Engineer: The target is a DUF5675 domain-containing protein from Dyadobacter: MEIKSKRILKGANSTLSRLRVNDKFFGYVLEDTDRGLIQGMPLAEIQRIKVPARTAIPTGRYRVDITWSNRFKRKMIILIGVPGFSGIRSHSGNTHQNTDGCLLTGFKSGTENGEFMVGDSRLASEALHKAVLAALTAGEEVWWTITQDYQ

The starting design is a 92-residue minibinder: QVSEEDLSIEEQIEIELQELQEEGNEEMFQEMAEELSNPEKKSAFRRVYRKAKEKGNSSGISKLFAIYFEYAYSGLSAEEFLKKLEELLKKQ

Modelled complex:
Amino acid sequence: MEIKSKRILKGANSTLSRLRVNDKFFGYVLEDTDRGLIQGMPLAEIQRIKVPARTAIPTGRYRVDITWSNRFKRKMIILIGVPGFSGIRSHSGNTHQNTDGCLLTGFKSGTENGEFMVGDSRLASEALHKAVLAALTAGEEVWWTITQDYQ
Amino acid sequence: QVSEEDLSIEEQIEIELQELQEEGNEEMFQEMAEELSNPEKKSAFRRVYRKAKEKGNSSGISKLFAIYFEYAYSGLSAEEFLKKLEELLKKQ
Repeated sequence: MEIKSKRILKGANSTLSRLRVNDKFFGYVLEDTDRGLIQGMPLAEIQRIKVPARTAIPTGRYRVDITWSNRFKRKMIILIGVPGFSGIRSHSGNTHQNTDGCLLTGFKSGTENGEFMVGDSRLASEALHKAVLAALTAGEEVWWTITQDYQ
Repeated sequence: QVSEEDLSIEEQIEIELQELQEEGNEEMFQEMAEELSNPEKKSAFRRVYRKAKEKGNSSGISKLFAIYFEYAYSGLSAEEFLKKLEELLKKQ
């Protein structure tokens, strides 16, 4: 399974992406500020640039798993091996204040107080979780690729 | 009725996002409908989308897409897919 998010709009505190799953449009992803991080960047450079809980993760290709979250008391999508970041999950939330470095999914996009947001996030997050769980249970690898194409 | 030169940056972004949303919904609908090779499923899917769009029911469109993804990726049966589409159509 190939999950792909393409960052299309860059804001001061938020970043909006189009989301595709196996080449099908699946909605949108909301992230924190894009500070130009890339997966191949030296760890020291990542640590120098990032602002804790307010930085979109490096662009790149990440293996996806579902693991228990002690914070949320449930099994959740996680991106594995994100350089300079730990506990990067995809879950529900509408604004950048809910992100904490994570990936928020939604079927709708918009703005609130001059920042990007996503809507129907619980419904989209549940749909993605079920799809990833089914793929992993069937023995498929799941990958999430993050790119950018700002206009 | 306002030119782009008269719009604030925030207003321009809002218009852009509305266009993005409409294009994304149409793209999702067309891709999903094409993959539903069965005429009965395709027809039911189109009716739900068209009615929800006509009524401006954006949450209904989101629910339709979630039902499709459950069918396509999460093991929802064809019988339950059609049942959920009928239920959603009645709620429009």

Where do they meet?

Analyst: Binder helices 1 and 3 lie against a site made mostly of strands. There the target offers aromatic F25, F26, Y28, F107 and F116, alongside charged R18, R20, K24, K108, D120 and K130. All structures and effects here are a model's predictions, plausible but unverified by experiment.

Engineer: Each round starts from the best design so far, the parent sequence. Binder Y73 rests against target A131. Does Y73->R make this binder stickier?

Analyst: No, it is predicted to be far less sticky, with no reliable bound arrangement. Trading an aromatic ring for a positive charge probably suits this lysine-flanked patch poorly.

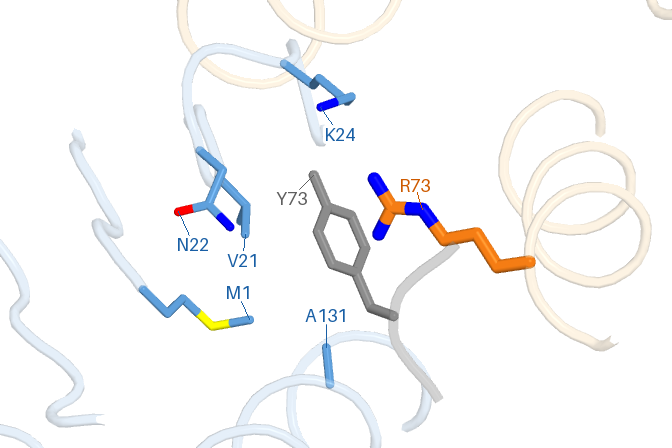
Y73->R overlaid on the parent's pose, with the old side chain gray, the new one orange, and target residues including V21, K24 and A131 blue. In every panel, a dashed line is a polar contact in that particular model; some don't hold up in repeat predictions, and the text doesn't count them.

Engineer: Binder Q21 hydrogen-bonds to the backbone of target F107 and S109 and touches K108. Is Q21->L + Y73->W, which also replaces the ring on target A131, an improvement?

Analyst: No, it's a large predicted step backward. L21 touches target K108 and makes a backbone hydrogen bond to Y28, while W73 meets target K24 and A131. Leucine's side chain cannot replace glutamine's hydrogen bonds, and tryptophan may be too bulky. Either could be responsible.

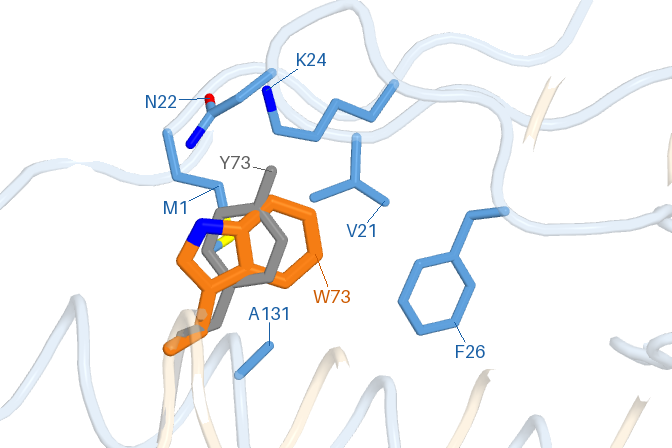
Y73->W beside target V21, K24, F26 and A131.

Engineer: M32, in binder helix 1, has no lasting target contact. Should I expect M32->N to leave binding intact, or change it?

Analyst: Expect a change for the better, and N32 joins the parent sequence. It only grazes target K24, so the contacts don't explain the gain.

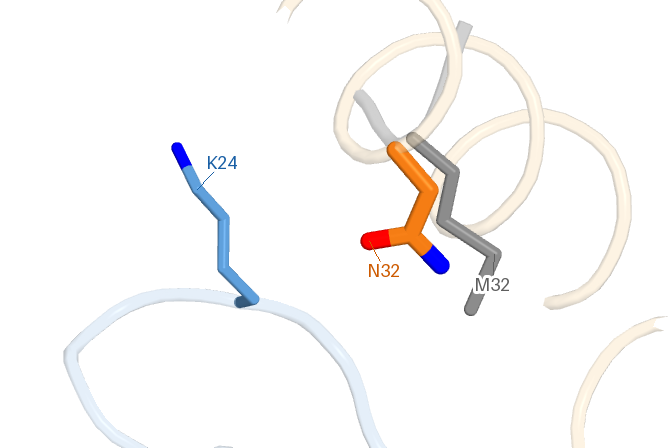
M32->N with target K24.

Engineer: F69, in binder helix 3, sits against target F26 and F107. Does F69->D render the binder less effective?

Analyst: Yes, far less effective in the prediction, which finds no dependable placement. Aspartate likely removes the ring packing and puts a charge where water can hardly reach it.

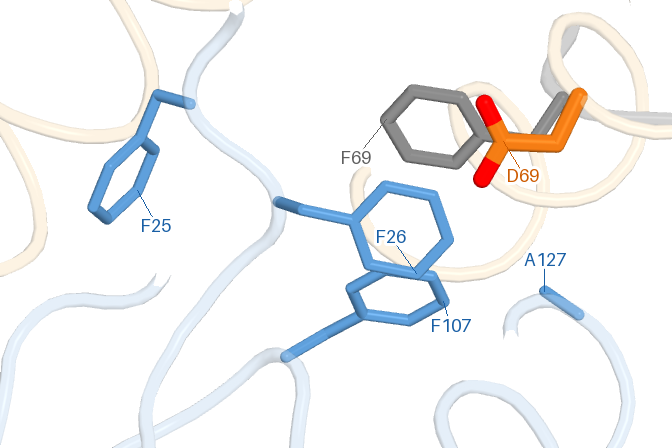
F69->D overlaid on the parent's pose, with target F25, F26, F107 and A127.

Engineer: Binder E27 forms salt bridges with target R18 and R20 and leans on F25. Does E27->R improve complementarity?

Analyst: No, predicted binding worsens. R27 still touches target F25, but probably repels the arginines that glutamate attracts. Elsewhere some packing appears, while binder Y73 loses a hydrogen bond to the target's V21 backbone.

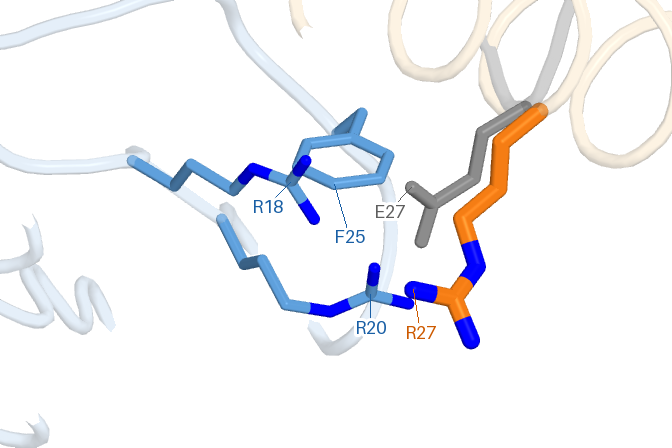
E27->R with target R18, R20 and F25.

Engineer: Farther along helix 1, binder E35 lies against target K24 in a salt bridge. Does E35->K make the binder stickier?

Analyst: No, less sticky, as modelled. K35 remains against target K24, so the likely cost is attraction turning into repulsion.

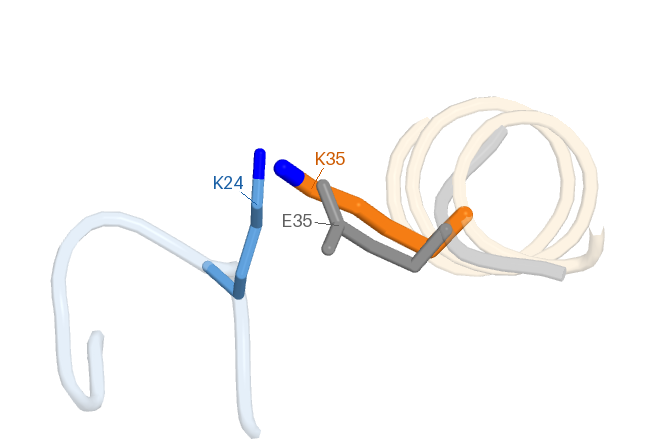
E35->K with target K24.

Engineer: Binder I13 just brushes target T111 and F116, and binder A72 has no stable contact. Is I13->L + A72->H an improvement over the parent sequence?

Analyst: Yes, a predicted improvement, and both carry forward. L13 settles against target T111 and F116, while H72 has no consistent partner at this stage. Leucine's different branching may fit that surface better, though neither mutation is tested alone.

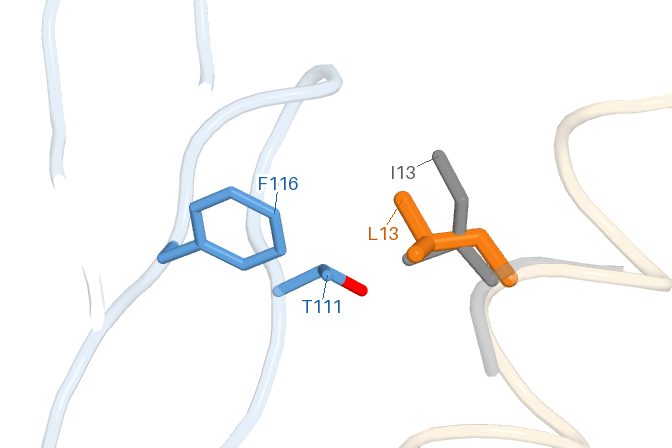
I13->L with target T111 and F116.

Engineer: Binder L13 now covers that patch. Binder E31 pairs with target R20, touches K24 and hydrogen-bonds to the F25 backbone. Should I expect L13->R + E31->K to leave binding intact, or change it?

Analyst: Expect it to stay about intact, and the parent sequence stands. R13 keeps target F116, but K31 disengages. Binder A66 and H72 gain packing as E27 and E35 lose some. Those gains may compensate, and E31's contacts appear dispensable in this combination.

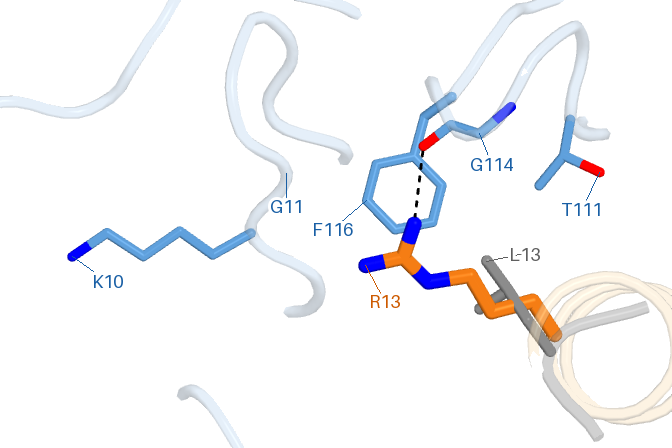
L13->R with target residues including K10, T111 and F116.

Engineer: S62, in binder helix 3, touches target F107 and D120 and hydrogen-bonds to the latter. Does S62->H render the binder less effective?

Analyst: No, it is computed to be about equally effective, and isn't kept. H62 preserves those contacts, reaches target K108 and hydrogen-bonds to the F107 backbone. Among other shifts, binder S58 loses its bond to target K108 and binder F65 leaves target F107, so gains and losses plausibly cancel.

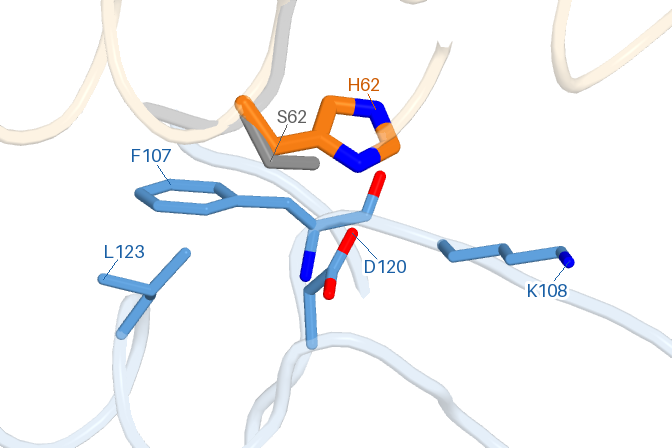
S62->H with target F107, K108, D120 and L123.

Engineer: Binder Y68, on the same helix, makes no persistent contact with the target. Does Y68->F improve complementarity?

Analyst: Yes, modelled binding improves, and F68 enters the parent sequence. It has no regular target partner either, but binder A66 now meets target F107 and binder Y73 meets target F26, while binder E31 leaves target K24. Removing the hydroxyl may help indirectly, by changing how helix 3 sits.

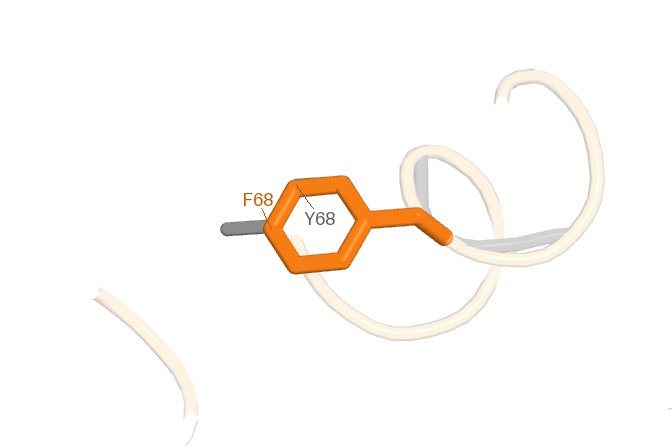
Y68->F, with no target residue near enough to draw.

Engineer: Binder E35 pairs with target K24, and binder F69 lies on target F26 and F107. Does E35->I + F69->Y make the binder stickier?

Analyst: No, far less sticky by prediction, and no convincing complex emerges. Isoleucine cannot form the salt bridge, and tyrosine may push a hydroxyl into a nonpolar patch. Their shares of the loss can't be separated.

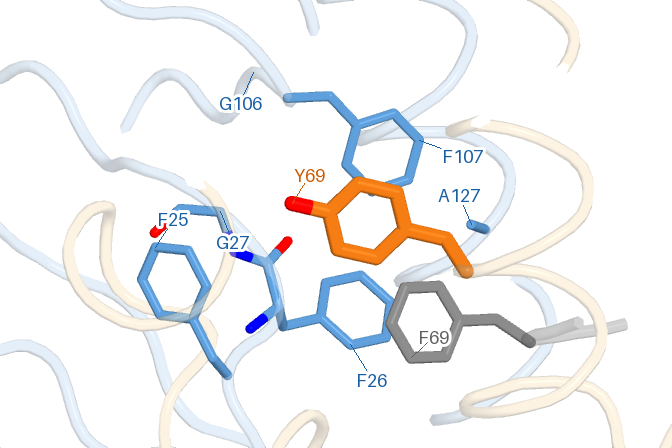
F69->Y overlaid on the parent's pose, with target residues including F25, F26, F107 and A127.

Engineer: Binder E31 still engages target R20 and the F25 backbone, and binder F69 has the same aromatic partners. Is E31->M + F69->R an improvement?

Analyst: No, the model indicates a big step backward and cannot place the binder with confidence. Since an earlier variant tolerates losing E31, I suspect the charge replacing F69, although this pair doesn't isolate it.

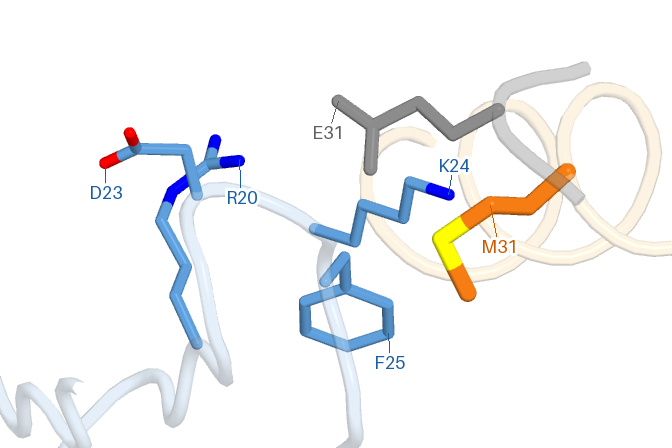
E31->M with target R20, D23, K24 and F25.

Engineer: In binder helix 1, E16 has no sustained target contact, while M28 nestles against target F25 and F26. Should I expect E16->I + M28->L to preserve binding, or change it?

Analyst: Expect a large change for the worse. I16 only skims target L9, and L28 keeps target F25 but loses F26. Despite some new packing elsewhere, binder L13 leaves target T111 and binder E31 loses its polar contacts. Methionine's flexible reach may matter here, but I16 could also contribute.

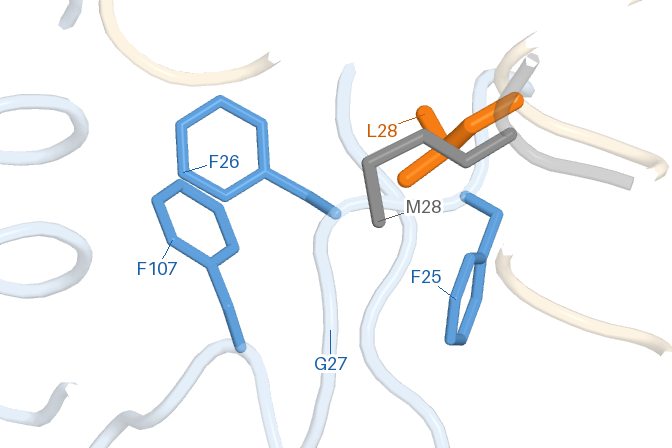
M28->L with target F25, F26, G27 and F107.

Engineer: Binder Q21 bonds to the backbone of target F107 and S109 and rests on K108. F45, in binder helix 2, has no firm target contact. Does Q21->N + F45->Y render the binder less effective?

Analyst: No, it is predicted to be more effective, and both are kept. N21 lies against target S109, hydrogen-bonding to its backbone and side chain, while Y45 stays unengaged. Binder L17 gains target L9 and S109, and binder F68 reaches target K24, though binder F65 leaves target F107. The shorter amide may seat helix 1 better, but an indirect effect of Y45 remains possible.

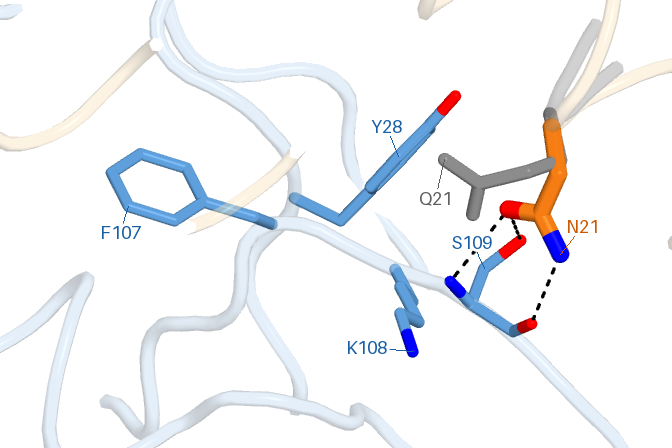
Q21->N with target Y28, F107, K108 and S109.

Engineer: Binder N25 lightly touches target F107, and binder E70 forms a salt bridge with target K130. Does N25->V + E70->R improve complementarity?

Analyst: No, computed binding worsens sharply, leaving the binder's position uncertain. R70 would plausibly repel target K130, though the branched, nonpolar V25 may also fit poorly.

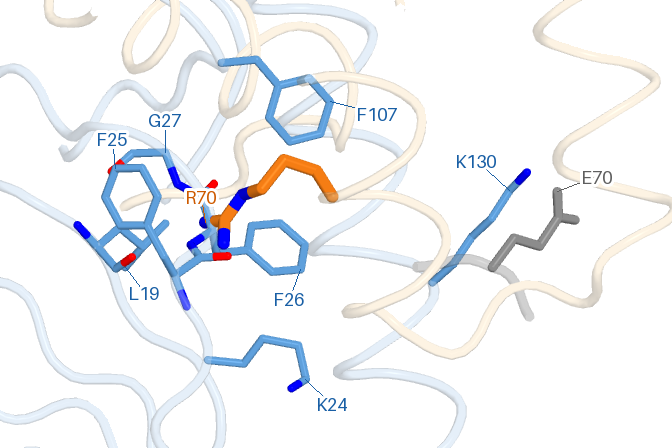
E70->R overlaid on the parent's pose, with target residues including F26, F107 and K130.

Engineer: Binder L20 sits against target I8 and Y28, with a backbone hydrogen bond to Y28, and binder F68 touches target K24. Does L20->K + F68->L make the binder stickier?

Analyst: No, the prediction is less sticky. K20 keeps the backbone bond but loses the packing, and L68 slips away from target K24. Binder L17 also loses target L9, S109 and T111. Reduced nonpolar contact is the likely cause, and either mutation may contribute.

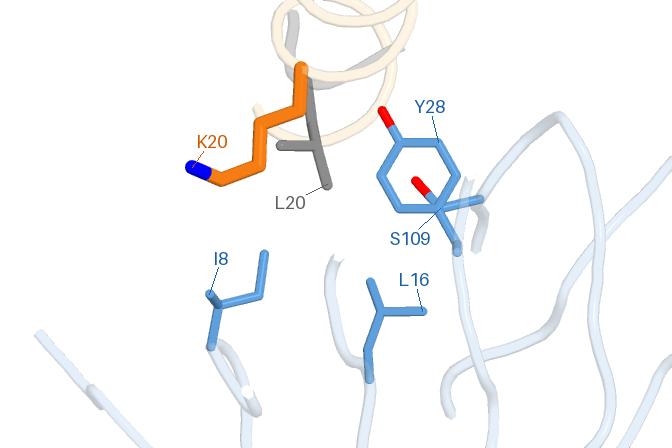
L20->K with target I8, L16, Y28 and S109.

Engineer: Which design comes out best overall?

Analyst: The one carrying I13->L + Q21->N + M32->N + F45->Y + Y68->F + A72->H. Its interface is confidently modelled, and it is predicted to bind far better than the start: QVSEEDLSIEEQLEIELQELNEEGNEEMFQENAEELSNPEKKSAYRRVYRKAKEKGNSSGISKLFAIFFEYHYSGLSAEEFLKKLEELLKKQ

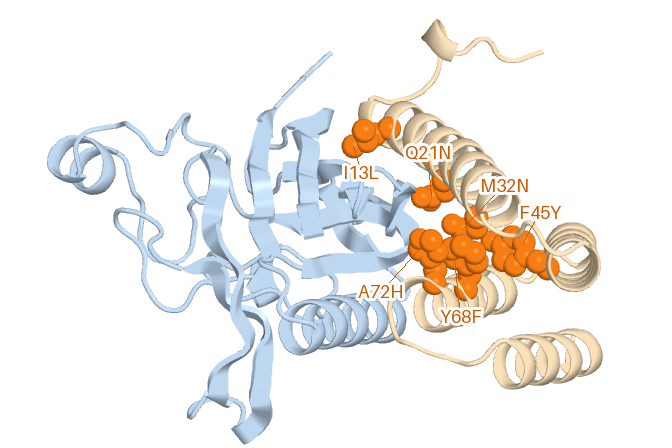
The final complex, with the target pale blue, the binder pale orange and side chains that differ from the start as orange spheres.

Engineer: What does this target want from a binder?

Analyst: The predictions favor nonpolar packing along helix 1: binder L13 and L17 over target T111 and F116, binder L20 on target I8 and Y28, and binder M28 spanning target F25 and F26. In helix 3 they favor aromatic rings, with binder F69 on target F26 and F107, and binder Y73 among target M1, V21, F26 and A131. Every variant replacing either ring fares far worse, though the aromatic swaps come paired with other mutations.

Around that packing, they favor acids facing the target's positive charges: binder E27 for target R18 and R20, binder E35 for target K24, and probably binder E70 for target K130. An amide at binder position 21 suits hydrogen bonding to target S109, while binder positions 31 and 62 look more tolerant. Binder N32 and F68 each help with little direct contact when introduced, so neighboring positions deserve attention too.

Above all, the predictions argue against replacing the binder's F69 or Y73 with charged residues, and against putting positive side chains at binder positions 27 and 35, where the target is already positive.